The starting design was a nanobody set against an actinomycete thioredoxin domain-containing protein, with its three CDR loops spread over helices and an adjoining strand.

Target: MLYLTSLPELQSAVARQTALVVGCYSDWCPASSQSKPVFERVAAAHQHWACFAKVRTDESPDIAGVLSVTAIPSFYVFRTGRLLDTLRGSVPEARLIDWIRRNLRENAQQQHIA

Starting nanobody: EVQLQESGGGLVQAGGSLRLSCAASGRTDGILKMGWFRQAPGKEREFVAEIYWVDGITYYADSVKGRFTISRDNAKNTVYLQMNSLKPEDTAVYYCAARVILKRRGDYWGQGTQVTVSS

Here is the predicted structure of the unmutated complex.
Amino acid sequence: MLYLTSLPELQSAVARQTALVVGCYSDWCPASSQSKPVFERVAAAHQHWACFAKVRTDESPDIAGVLSVTAIPSFYVFRTGRLLDTLRGSVPEARLIDWIRRNLRENAQQQHIA
Amino acid sequence: EVQLQESGGGLVQAGGSLRLSCAASGRTDGILKMGWFRQAPGKEREFVAEIYWVDGITYYADSVKGRFTISRDNAKNTVYLQMNSLKPEDTAVYYCAARVILKRRGDYWGQGTQVTVSS
């Protein structure tokens, strides 16, 4: 799992990874702190699906700004430099897994440039 | 909300050179890569060159390799296309494009600049 601390790191990860899932959190938010272990388990179990990355929004306000983070936790799924979807709020592990799988499966044909 | 402004197009003789510029303005901190496309009359728009914003890695269409060079100036949010050894087949409207991190569909496009190569 990547730990992104700067905007160049985020830009490179989004641009270079075939599939990327970013989790945004803060240690100062209880809902976000509860979601962090869930995201880490999902990442460890599903490395074949995507590269997984995490961001502390209080540490990286430049990343939070570019991603337009309005709530934490928040999750972003990218494929080949394209944002596919966002998920806001704390969710059960199974919901997070299903959201990732659905987005990567459903949008596979849409990755080709017009 | 990125605006792209091309400049540098014009009329040039075969074998000549032109340098295109494209300045990005607005919310440019989410730019992932920028590139150039071209469209000749009656043809589909085709890829010419692209540059990844952070690491500067470049890619070119086979038809322009060795003749065209894409470069960038991150401080000015500007991408350039140096076009050498121009051929009549390079005649087209050249479009600047930018891929941005939060844009789900499509890319940002400039209005285009005409390049005409006379024989």

CDR1 and CDR2 lay along the target helix bearing Q11 and V14, while CDR3 reached a hydrophobic patch around F78 and the strand at R82 and L83. Numbering is sequential along each chain, and every swap is in the nanobody. All structures and binding effects here are model predictions, not experimental findings.

The first variant was V54→Y/K103→W. V54 had rested on the target's P8 and Q11, and K103 had a backbone hydrogen bond to its R82. The pair was expected to reduce affinity sharply. No reliable pose emerged, perhaps because one of the large rings did not fit.

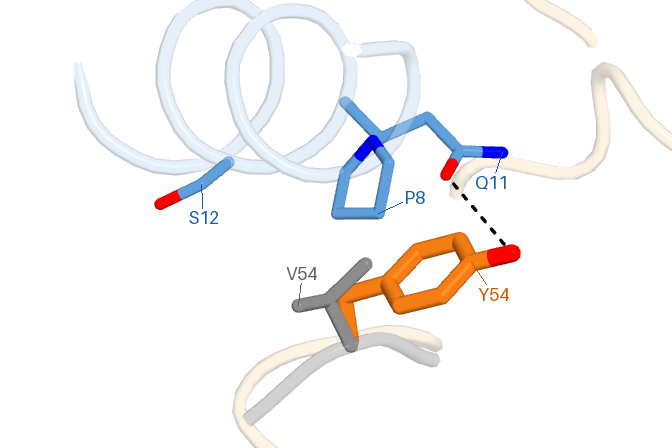
V54→Y beside the target's P8, Q11 and S12, with the old side chain gray, the new one orange and target residues blue. Only one of the repeated predictions is pictured each time, with dashes for its possible hydrogen bonds; some don't hold up in repeat predictions, and the text doesn't count them.

R99→K/D107→Q changed both residues facing the target's R82: R99 lay against it despite their like charges, and D107 formed a salt bridge with it. Binding was predicted to be severely impaired. The placement became uncertain, plausibly because glutamine cannot offset the nearby positive charges.

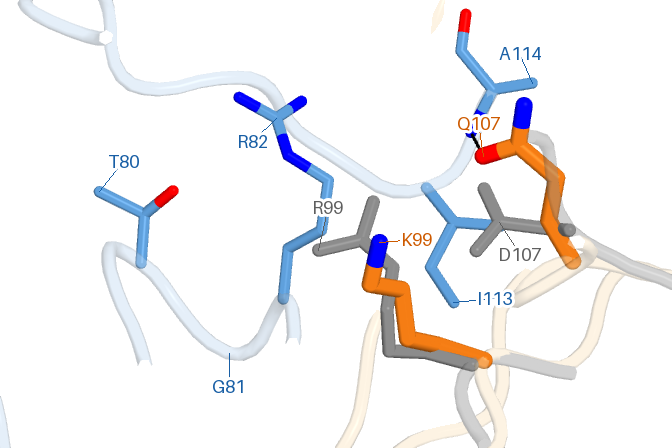
R99→K/D107→Q near the target's G81, R82 and I113.

In L32→F/Y59→W, the leucine had fitted against the target's Q11, V14 and G81, while the tyrosine grazed R16. These swaps were expected to hurt. The model could not settle on a complex, leaving crowding at position 32 only a possibility.

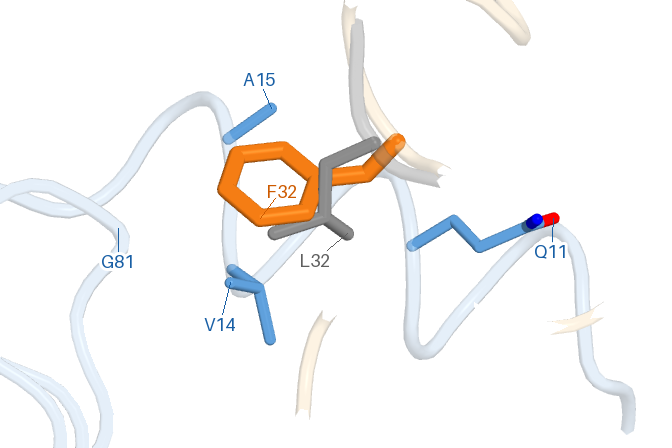
L32→F with the target's Q11, V14, A15 and G81.

I57→Y/G106→T replaced an isoleucine that brushed the target's R16 and a glycine whose backbone bonded to R82. Reduced affinity was predicted, and no dependable pose was found. Threonine may have restricted a backbone shape that glycine allowed.

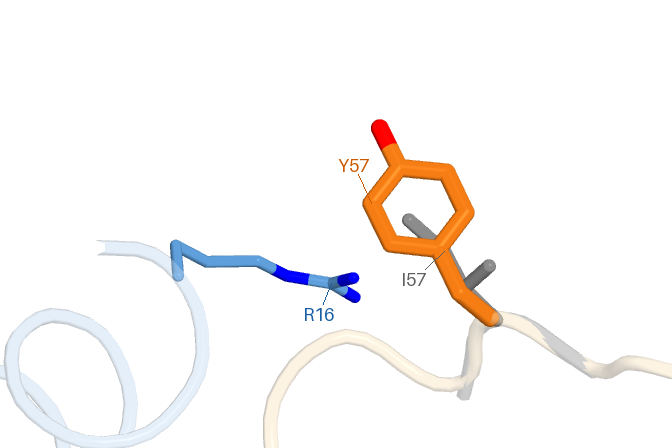
I57→Y beside the target's R16.

V100→L/K103→A altered a valine with no steady target contact and the lysine bonded to the target's R82. Predicted affinity was essentially unchanged. A103 kept that backbone bond, suggesting that the lysine side chain was dispensable. The starting design remained the best so far.

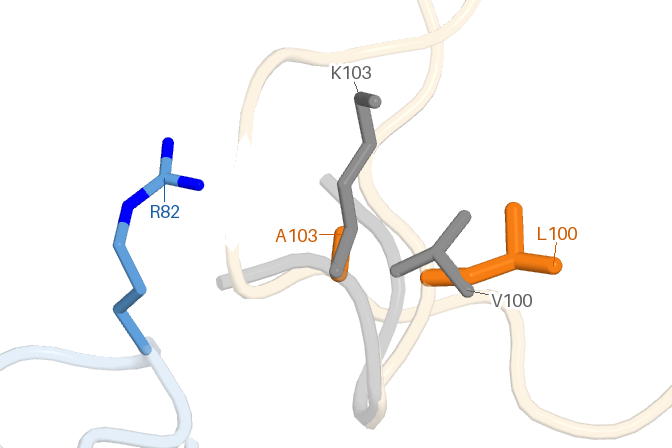
V100→L/K103→A near the target's R82.

Next came L102→N/R104→V, at residues lying against the target's L67 and L83, respectively. This variant was expected to enhance affinity and became the best design so far. N102 hydrogen-bonded to the target's V66 backbone, and V104 kept the L83 contact. Although the K103 bond to R82 was lost, neighboring R105 now bonded to the backbones of the target's L83 and L84. CDR3 seemed to have settled better along the strand.

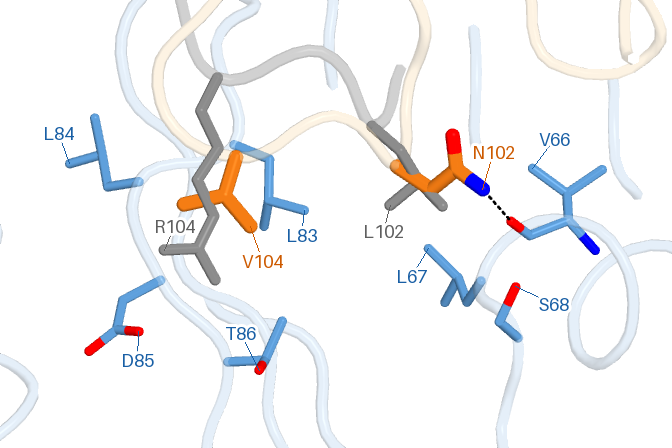
L102→N/R104→V with the target's V66, L67, L83 and L84.

Y52→P/R99→P removed side chains touching the target's A15 and R82. The two prolines were predicted to impair binding. No clear pose remained; proline lacks a backbone NH and may have distorted either loop.

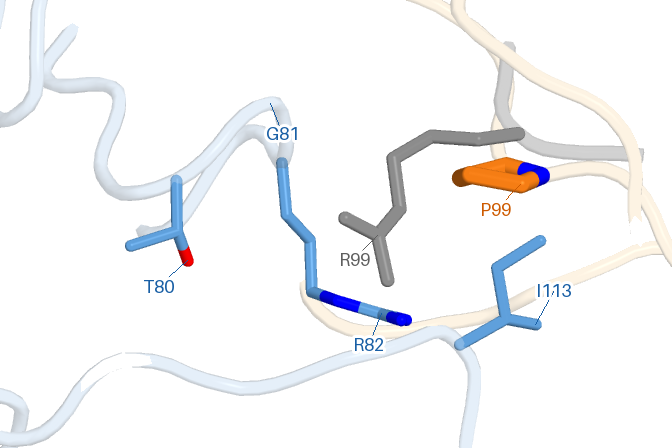
R99→P near the target's T80, G81 and R82.

In I101→D/R105→L, the isoleucine had nestled among the target's L10, Q11, V14, V66 and F78. The arginine, besides its backbone bonds, had packed on the target's L84, hydrogen-bonded to its N103 and formed a salt bridge with its E106. A large loss of affinity was expected. The complex could not be placed reliably, and the cost of burying a charge in a hydrophobic patch was a likely contributor.

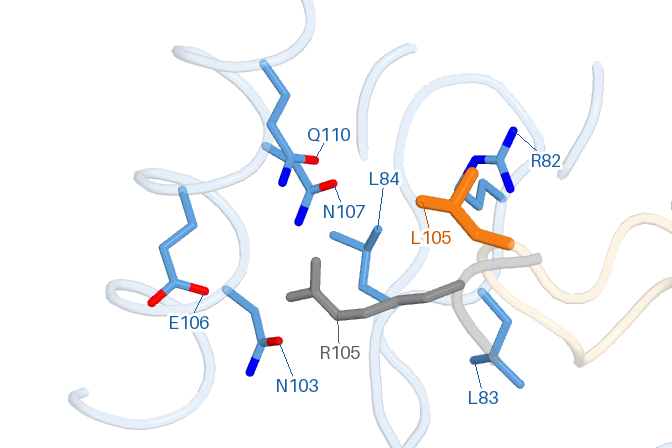
R105→L laid onto the earlier design's pose, with the target's L83, L84, N103 and E106.

N102→S/V104→R changed the asparagine bonded to the target's V66 and the valine on its L83. The combination was expected to hurt. R104 gained a salt bridge to the target's D85, but S102 only skimmed V66, and I101 lost contact with V14. The new charge pair apparently could not make up for looser packing and the lost hydrogen bond.

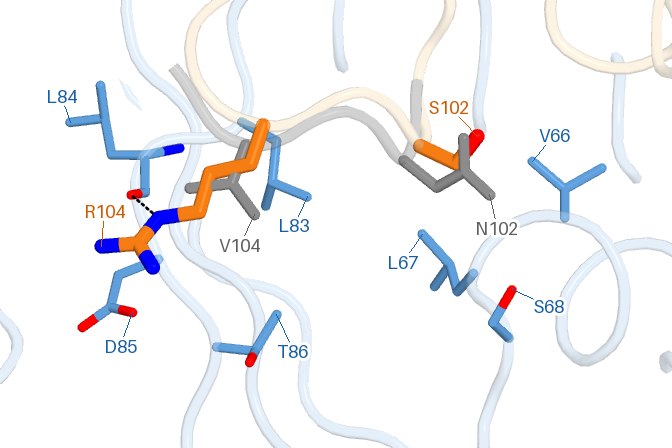
N102→S/V104→R with the target's V66, L83, L84 and D85.

D29→G/R105→F replaced an aspartate resting on the target's V66 and the arginine bonded along its strand. The prediction was for impaired binding. Both new residues made only glancing contact, so losing the bonds to the target's L83 and L84 probably mattered.

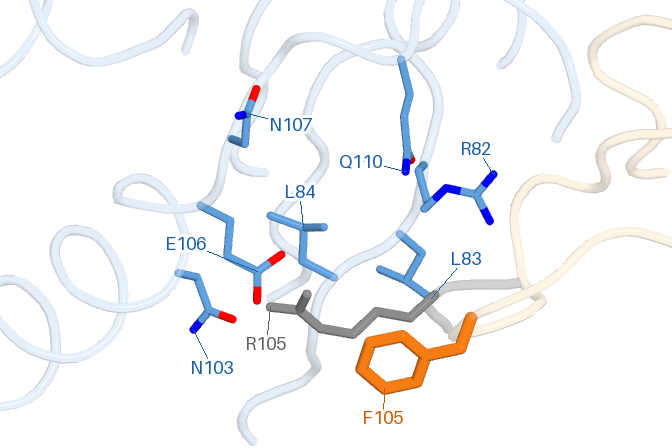
R105→F near the target's L83, L84, N103 and E106.

L32→I/I101→T altered two hydrophobic residues that shared the target's Q11 and V14. Together the swaps were expected to reduce affinity greatly, and no convincing pose formed. Threonine is smaller and more polar than isoleucine, and moving the branch at position 32 may also have spoiled the fit.

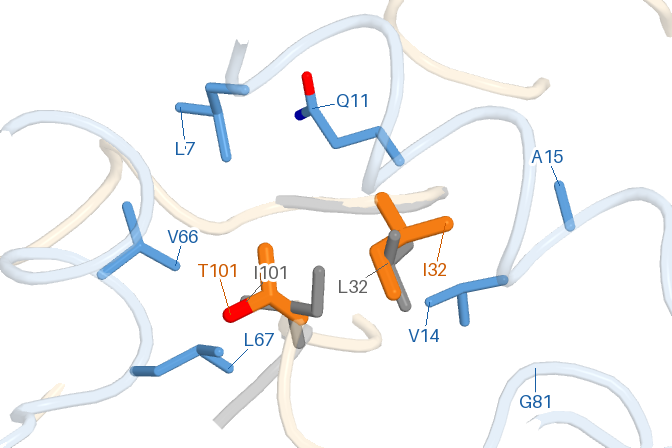
L32→I/I101→T laid onto the earlier design's pose, with the target's Q11, V14, V66 and L67.

In G35→D/Y52→W, the glycine had no steady target contact and the tyrosine sat on the target's A15. The pair was predicted to improve binding and was carried forward. W52 stayed on A15, while D35 remained away from the target. Nearby, V54 reached the target's S12 and D55 formed a salt bridge with its R16, though I31 and I101 lost contacts with Q11. CDR2 may have seated better, but neither swap could be credited alone.

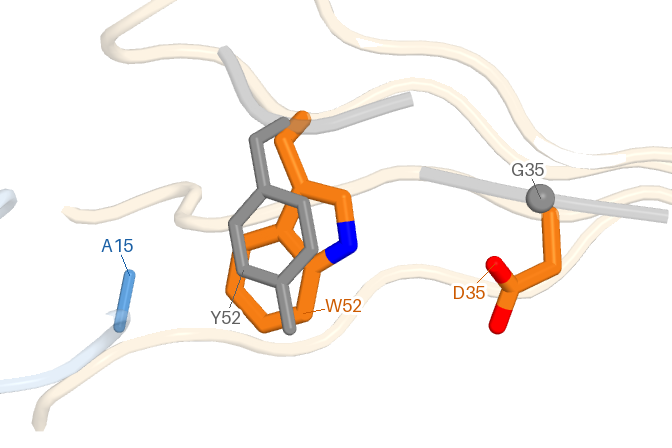
G35→D/Y52→W with the target's A15.

K103→L/R105→G changed a lysine now just brushing the target's L83 and the arginine spanning its L84, N103 and E106. This was expected to hurt. G105 preserved the backbone pairing with L83 but gave up the side-chain contacts, suggesting that the pairing alone was not enough.

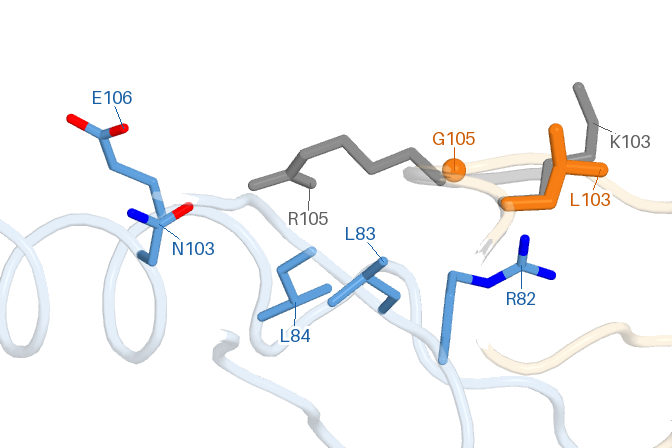
K103→L/R105→G with the target's R82, L83, L84 and E106.

I57→T/R105→K revisited that arginine, along with the isoleucine at the edge of the target's R16. Little change in affinity was expected, and the swaps were not kept. T57 made no steady contact. K105 retained the L83 pairing and L84 packing and bonded to the target's N107, so the E106 salt bridge appeared replaceable.

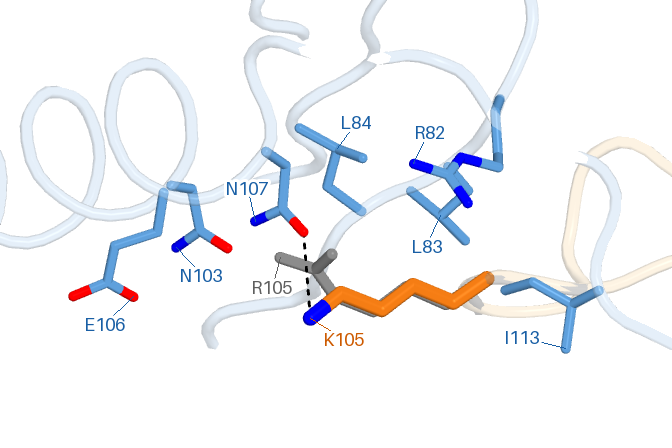
R105→K with the target's L83, L84, E106 and N107.

G30→I/R105→Y paired another swap of the same arginine with one at a glycine grazing the target's V66. Predicted binding stayed about level, leaving the best design so far in place. I30 packed against V66, and Y105 held the target's L83 and L84 while bonding to its N107. Tyrosine's hydroxyl might explain the contrast with phenylalanine, although the accompanying swaps and parent designs differed.

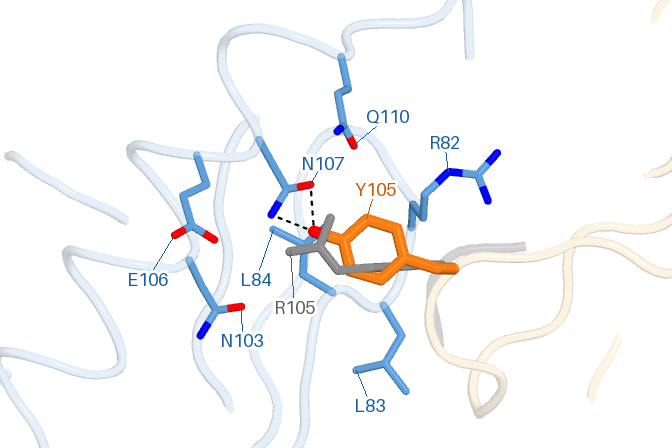
G30→I/R105→Y is represented by R105→Y, with the target's L83, L84 and N107.

N102→S/V104→R was then tried on the design carrying W52. Here N102 bonded to the target's V66 and S68 and touched L67, while V104 lay on L83. Affinity was again expected to fall. R104 reached the target's D85 as before, but serine seemed too short to maintain asparagine's bonds.

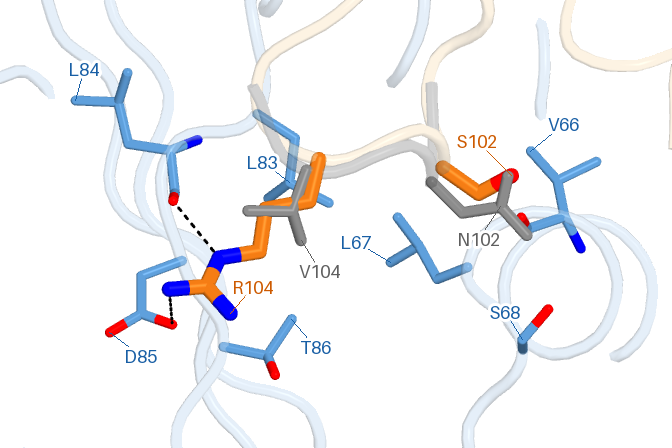
N102→S/V104→R with the target's V66, L67, S68 and D85.

D29→L/K103→Y replaced the aspartate on the target's V66 and the lysine skimming its L83. These swaps were expected to help, giving a new best design so far. Both new residues touched the target only lightly, so the contacts did not explain the gain.

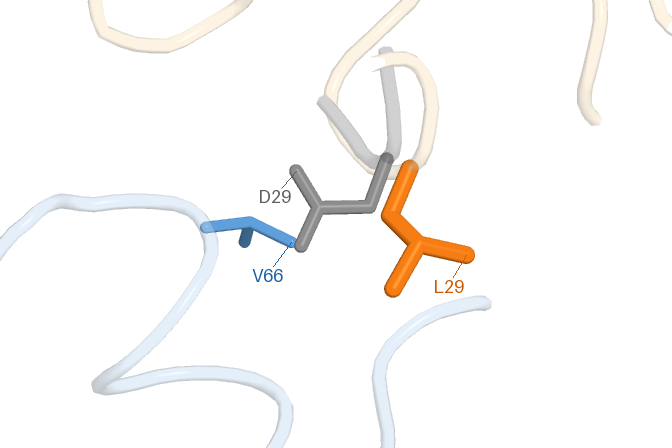
D29→L beside the target's V66.

I57→Y/R99→S changed the isoleucine near the target's R16 and the arginine lying on its R82. The variant was predicted to impair binding severely, with no trustworthy pose. Arginines can stack despite their charges, and that contact may have been useful, though I57→Y had also appeared in an earlier setback.

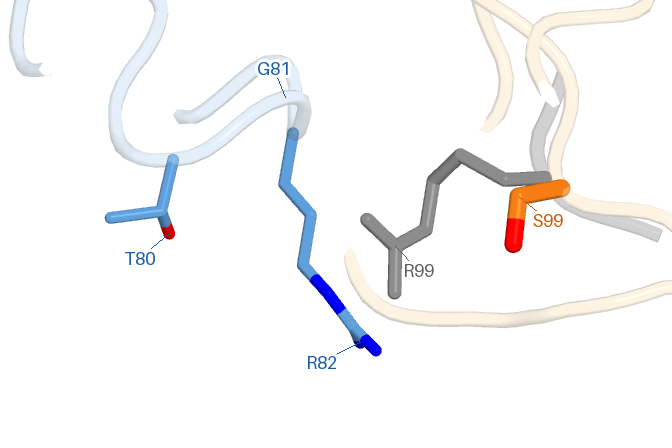
R99→S near the target's T80, G81 and R82.

The best design overall carried D29→L/G35→D/Y52→W/L102→N/K103→Y/R104→V. It had a confidently modelled interface and was predicted to bind far better than the start.

Final nanobody: EVQLQESGGGLVQAGGSLRLSCAASGRTLGILKMDWFRQAPGKEREFVAEIWWVDGITYYADSVKGRFTISRDNAKNTVYLQMNSLKPEDTAVYYCAARVINYVRGDYWGQGTQVTVSS

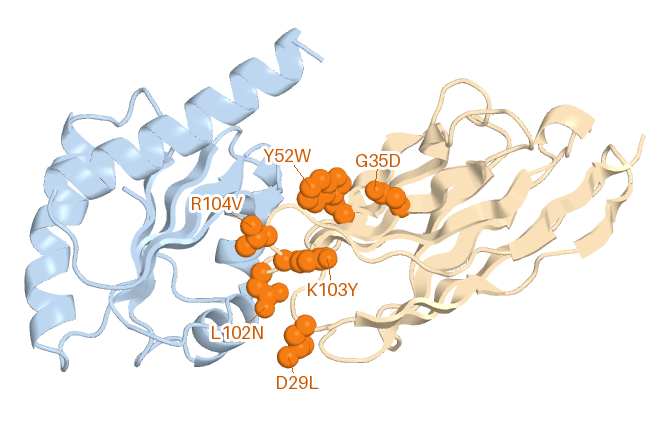
The final complex, with the target pale blue, the nanobody pale orange and side chains differing from the start as orange spheres.

For this target, the predictions favored a hydrophobic center with polar bonds around it, although paired swaps left individual contributions uncertain. The nanobody's I101 filled the target patch of L10, V14, V66, L67 and F78, supported by L32 on Q11 and V14. Along the target helix, compact V54 met P8 and Q11, aromatic W52 covered A15, and acidic D55 paired with R16.

In CDR3, the favored residues were asparagine at 102 to bond with the target's V66 backbone and S68, valine at 104 against its L83, and R99 with acidic D107 at its R82. Position 105 suited a long side chain with a polar tip, such as arginine, lysine or tyrosine, that covered the target's L84 while the backbone paired with L83. The predictions argued against polar residues at 101, reshaping L32, replacing R99, prolines at 52 and 99, and giving up the bonds at 102 in exchange for a salt bridge at 104.